An aspartate on a helix near the C-terminus of guanylate kinase marked the binding site, set between a pair of glutamates and an arginine. The starting nanobody met this helix mainly through CDR1 and CDR2, while CDR3 ran alongside the target's N-terminal strand.

Target sequence: MIKMKLKKTIFFIISGPSGAGEDSVIEGLKDKIKYERVITTVTRGKRIGEREGFPYYFVSRKKFESMIKKDAFIEWADVYGDYRGATKKEIERLNKKNALALWKVDFQGVETIKKKIPGVLSVLILPPSLKVLEERLIKRKTDTPETIKKRLPFTKKWLKQRKSYDYTVINEENKLEETIDRVLRILLENLQKC

Starting nanobody: QVQLVESGGGLVQPGGSLRLSCAASGFTLRNYYMTWVRQAPGKGPEWIAVILRKTSFNRTDSTKGRFTISRDNAKNTLYLQMTSLKPEDTALYYCAKFELSTPGGLDFYRGPGTQVTVSS

All structures and binding effects described here were inferred by computation, not observed. Numbering is sequential along each chain and follows no antibody scheme. Each round placed one mutation in the template, the best design up to that point.

## Round 1: R53N

R53 in CDR2 lay against target E177 and D181. For the R53N variant, binding was expected to be far weaker than the template's. No reliable pose emerged, but a short, neutral amide probably complemented this acidic patch less well than arginine.

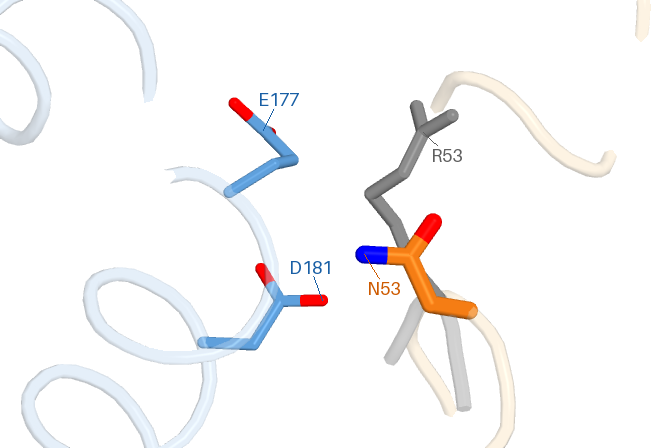
R53N laid onto the template's pose, with the old side chain gray, the new one orange and target E177 and D181 blue. Throughout, dashed lines are the polar contacts of just the one model drawn; the text follows the consensus of the predictions, so the two can differ.

## Round 2: L100Y

The binder's L100, in CDR3, touched target D31 and I33. With L100Y, the predicted strength of binding shrank. The variant could not be placed confidently; the larger ring may have fitted poorly beside this target loop.

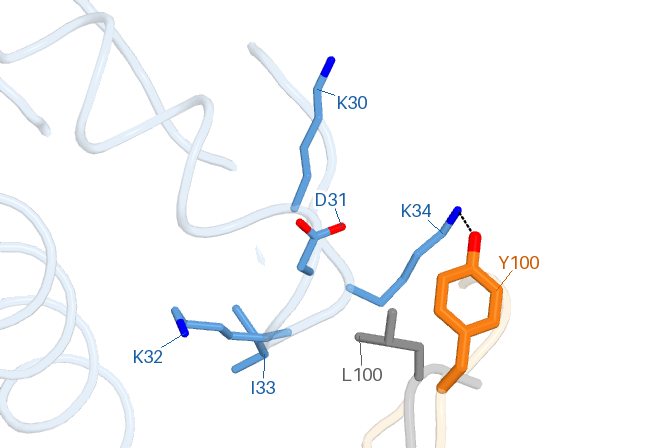
L100Y beside target residues K30 to K34.

## Round 3: K54Y

K54 in CDR2 formed a salt bridge with target E178. Introducing K54Y greatly raised the predicted affinity, and the variant became the template.

The tyrosine rested on target E177, E178 and D181, and its backbone hydrogen-bonded to D181. The backbones of binder T55 and S56 gained bonds to target D181 and R185 respectively, although binder Y33 lost its bonds to target K32 and D181. A broad ring seating the loop on the helix was apparently worth more than one ion pair.

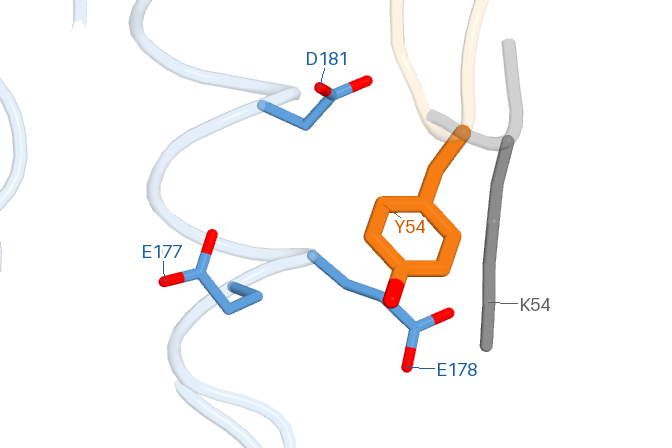
K54Y with target E177, E178 and D181.

## Round 4: T102S

T102 in CDR3 only grazed target K34. For the T102S variant, binding was expected to be weaker than the template's. Serine made no lasting target contact, but so small a difference did not clearly explain the loss.

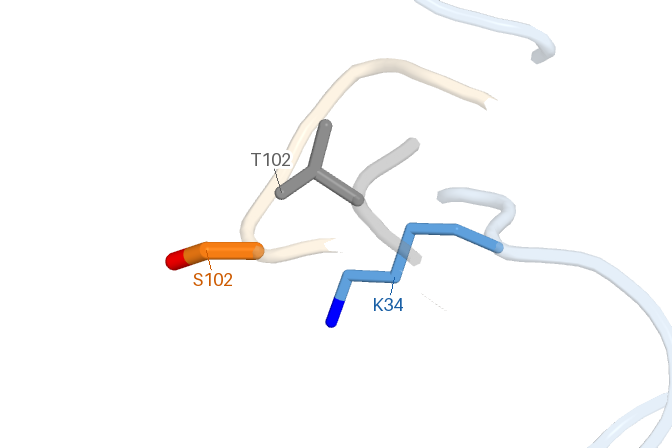
T102S near target K34.

## Round 5: L52W

L52 in CDR2 nestled among target D181, L184 and R185. With L52W, the modelled strength of binding shrank sharply. No dependable pose was found, and the space plausibly suited leucine's shape better than a bulky indole.

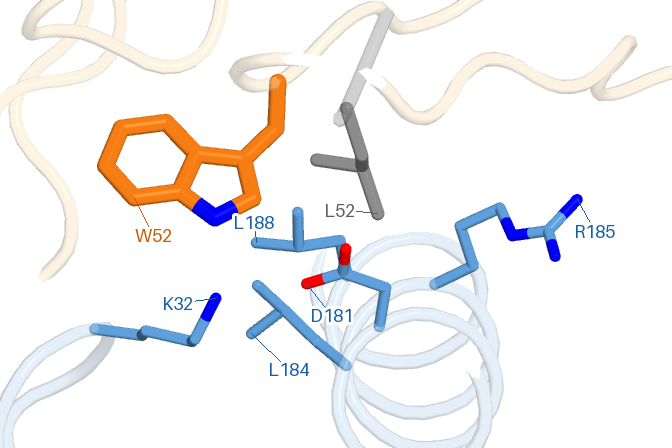
L52W among target K32, D181, L184, R185 and L188.

## Round 6: Y33I

Y33 in CDR1 leaned on target K32 and L184. Introducing Y33I greatly raised the computed affinity, making K54Y+Y33I the template.

Isoleucine contacted target L184 and L188. Elsewhere, binder Y94 and L106 gained contacts with target I2 and L6 respectively, while binder T55 lost its backbone bond to target D181. A compact, branched hydrocarbon probably matched the helix's leucines better than a tyrosine that no longer hydrogen-bonded to the target.

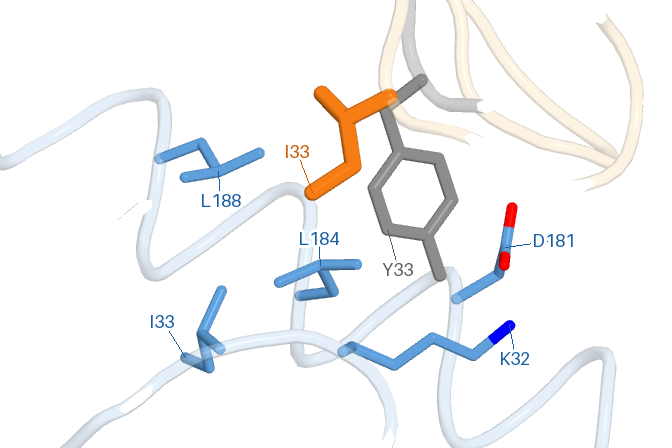
Binder Y33I with target K32, I33, L184 and L188.

## Round 7: F98M

F98 in CDR3 pressed against target L188. For the F98M variant, binding was expected to be weaker than the template's. Methionine still reached L188, but binder L100 lost a backbone bond to target K34, and binder L106 lost its packing against target M4 and L6. Despite new contacts elsewhere, this suggested that the rigid ring braced CDR3.

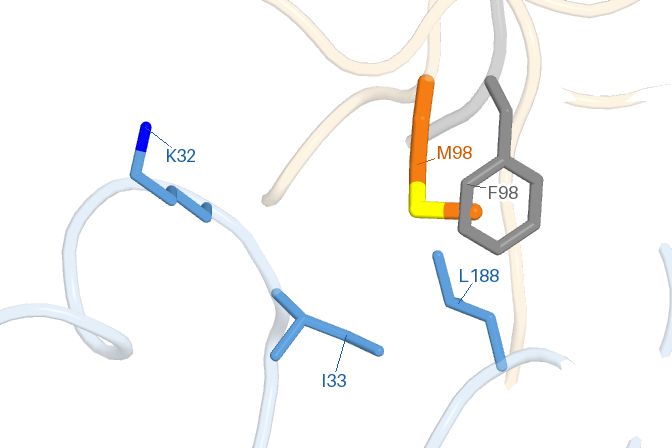
F98M with target K32, I33 and L188.

## Round 8: T55N

T55 in CDR2 touched and hydrogen-bonded to target R185. With T55N, the predicted strength of binding fell steeply. Without a trustworthy pose the cause remained uncertain, though the longer amide may have crowded or distorted the loop.

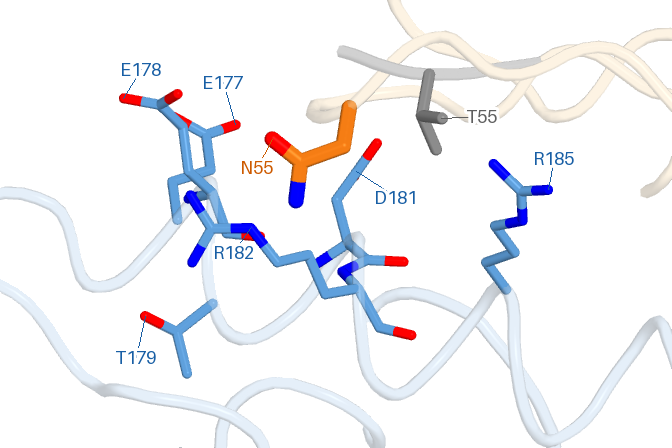
T55N laid onto the template's pose, near target E178, D181, R182 and R185.

## Round 9: R59I

R59 in CDR2 bonded to the backbone of target L188 and lay against Q192. Introducing R59I kept the predicted affinity about level, and the template stood. Isoleucine merely brushed target L188, E189 and Q192, and binder P103 lost its backbone bond to target L100. The arginine's contacts thus seemed dispensable.

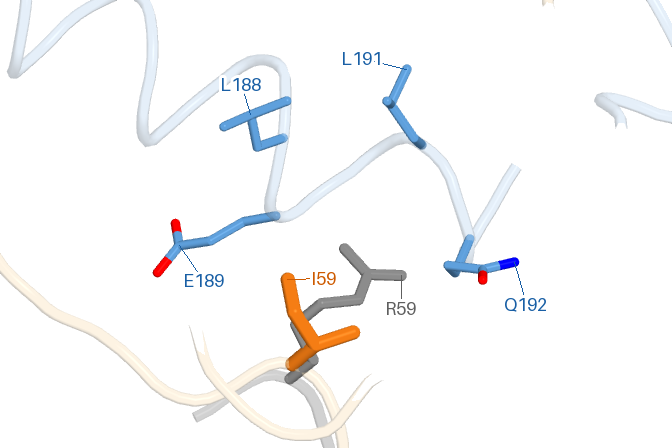
R59I with target L188, E189, L191 and Q192.

## Round 10: T55G

T55G removed the side chain with which binder T55 met target R185. Binding was expected to be on par with that of the template, which was retained. Glycine held no steady contact, implying that threonine's hydrogen bond brought little net benefit.

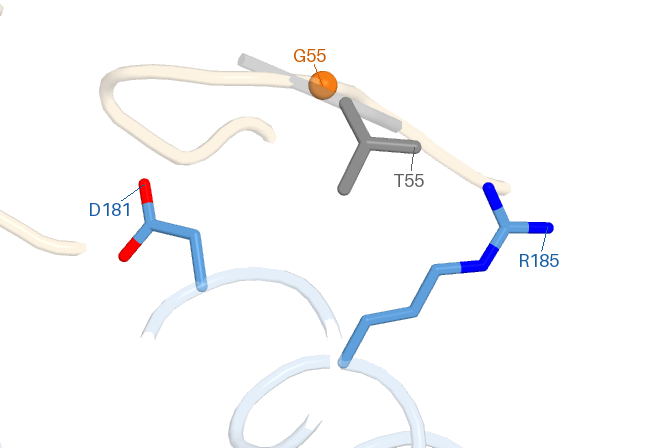
T55G near target D181 and R185.

## Round 11: F108V

F108 in CDR3 covered target I2 and M4 and paired its backbone with that of I2. With F108V, the computed strength of binding dropped sharply. Valine kept those contacts, but binder P45 and P103 parted from target M4 and Y35 respectively, and binder L100 lost its bond to target K34. The smaller side chain probably underfilled this hydrophobic patch.

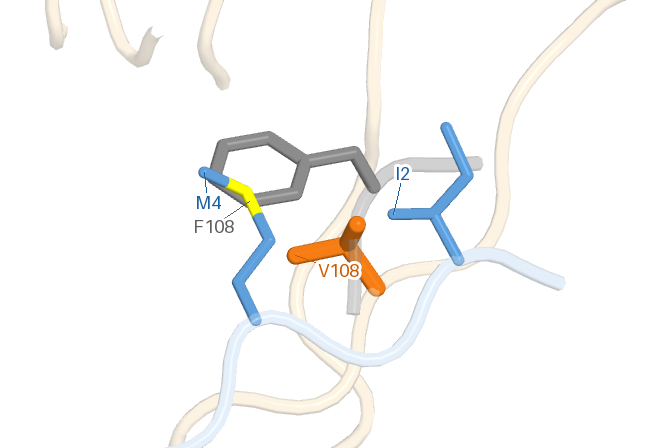
F108V against target I2 and M4.

## Round 12: L106Q

L106 in CDR3 contacted target M4 and L6 and shared a backbone bond with M4. Introducing L106Q greatly lowered the predicted affinity. Glutamine retained M4 and bonded to the backbone of target K34, but left L6, while binder L100 lost its own bond to K34. A polar amide was likely costly among these nonpolar residues, even with a new hydrogen bond.

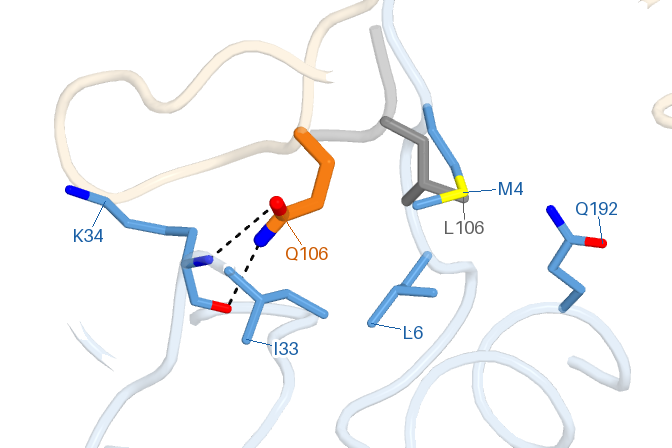
L106Q with target M4, L6, I33 and K34.

## Round 13: S101K

S101 in CDR3 made only glancing contact with target K34. For the S101K variant, binding was expected to match the template's, and serine stayed. Lysine's contact was equally faint, suggesting that the side chain lay mostly outside the interface.

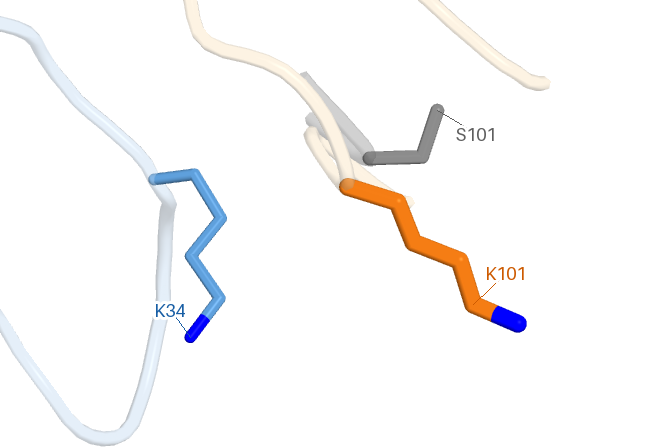
S101K near target K34.

## Round 14: L52N

L52N replaced the CDR2 leucine lodged against target D181, L184 and R185. The modelled strength of binding shrank greatly, and no convincing pose resulted. Together with the tryptophan result, this pointed to a need for both moderate size and nonpolar character.

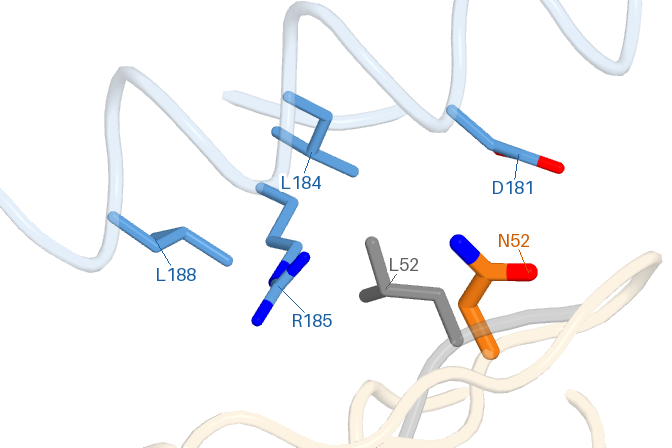
L52N among target D181, L184, R185 and L188.

## Round 15: T55S

Binder T55 still held its hydrogen bond to target R185. Introducing T55S roughly preserved the predicted affinity, leaving the template unchanged. Serine bonded to target D181 instead. Across the variants here, compactness seemed to matter more than any particular bond.

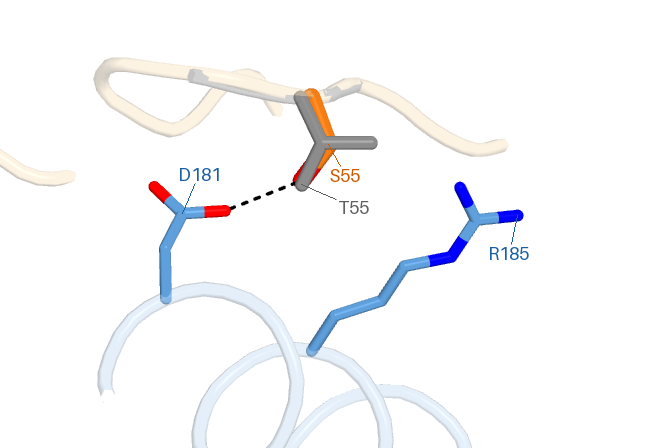
T55S with target D181 and R185.

## Round 16: Y54Q

Y54 in CDR2 spanned target E177, E178 and D181. For the Y54Q variant, binding was expected to be weaker than the template's. Glutamine kept the backbone bond to D181 and touched E178 and D181, but missed E177, consistent with a benefit from the ring's wider surface.

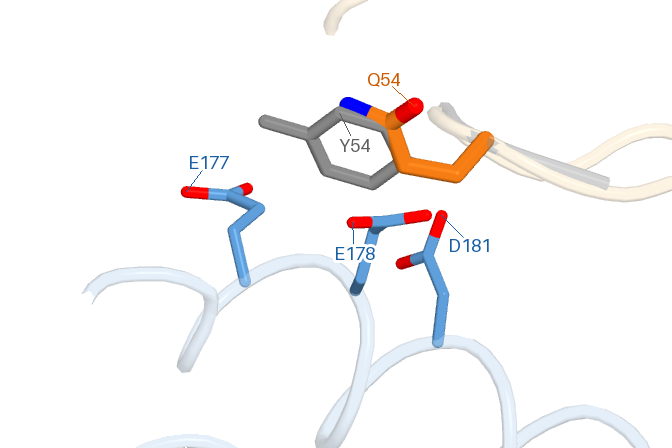
Y54Q with target E177, E178 and D181.

## Round 17: I33L

The binder's I33, in CDR1, bridged target L184 and L188. With I33L, the predicted strength of binding declined. Leucine reached only L188, and among other shifts binder F98 lost that same partner. Since the two side chains are isomers, the position of the branch probably decided the fit.

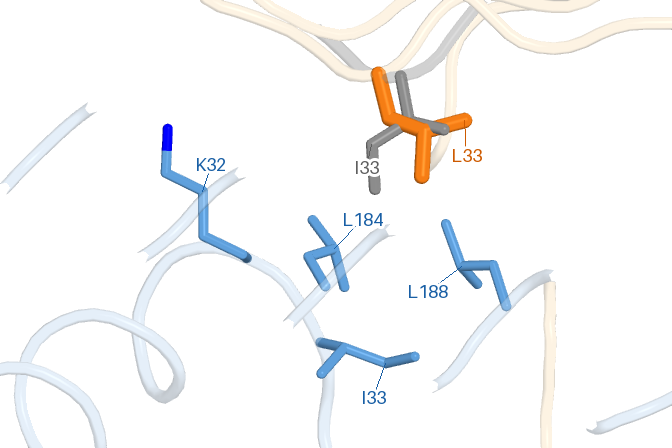
Binder I33L with target K32, I33, L184 and L188.

## What the predictions favored

The best design of the series was K54Y+Y33I, with a confidently modelled interface and predicted binding far stronger than the starting nanobody's.

Final sequence: QVQLVESGGGLVQPGGSLRLSCAASGFTLRNYIMTWVRQAPGKGPEWIAVILRYTSFNRTDSTKGRFTISRDNAKNTLYLQMTSLKPEDTALYYCAKFELSTPGGLDFYRGPGTQVTVSS

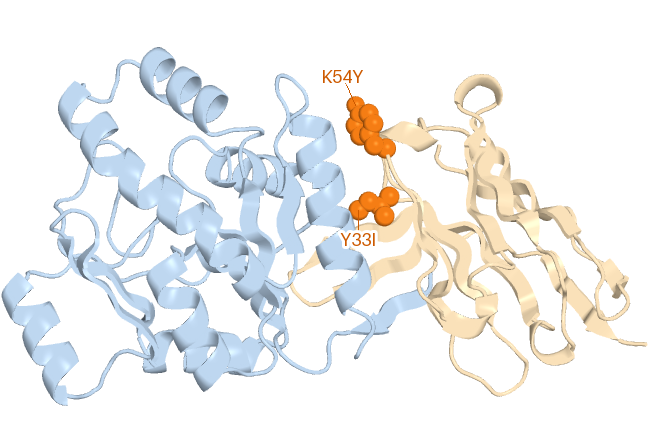
The final complex, with the target pale blue, the binder pale orange and the side chains from K54Y+Y33I as orange spheres.

Along the target helix, the predictions favored binder R53 and a broad ring at 54 against the acidic E177, E178 and D181. Near target L184 and L188, they favored closely fitted nonpolar groups on the binder: leucine at 52, isoleucine at 33 and phenylalanine at 98. Along the target's N-terminal strand, they favored backbone pairing with CDR3, with binder L106 and F108 covering target I2, M4 and L6.

Binder positions 59 and 101 tolerated the substitutions tried, and 55 accepted threonine, serine or glycine, whereas binder L100 and T102 were better left alone. The changes most worth avoiding, by prediction, were asparagine at 52, 53 or 55, a bulky ring at 52, a polar side chain at 106 and a small one at 108.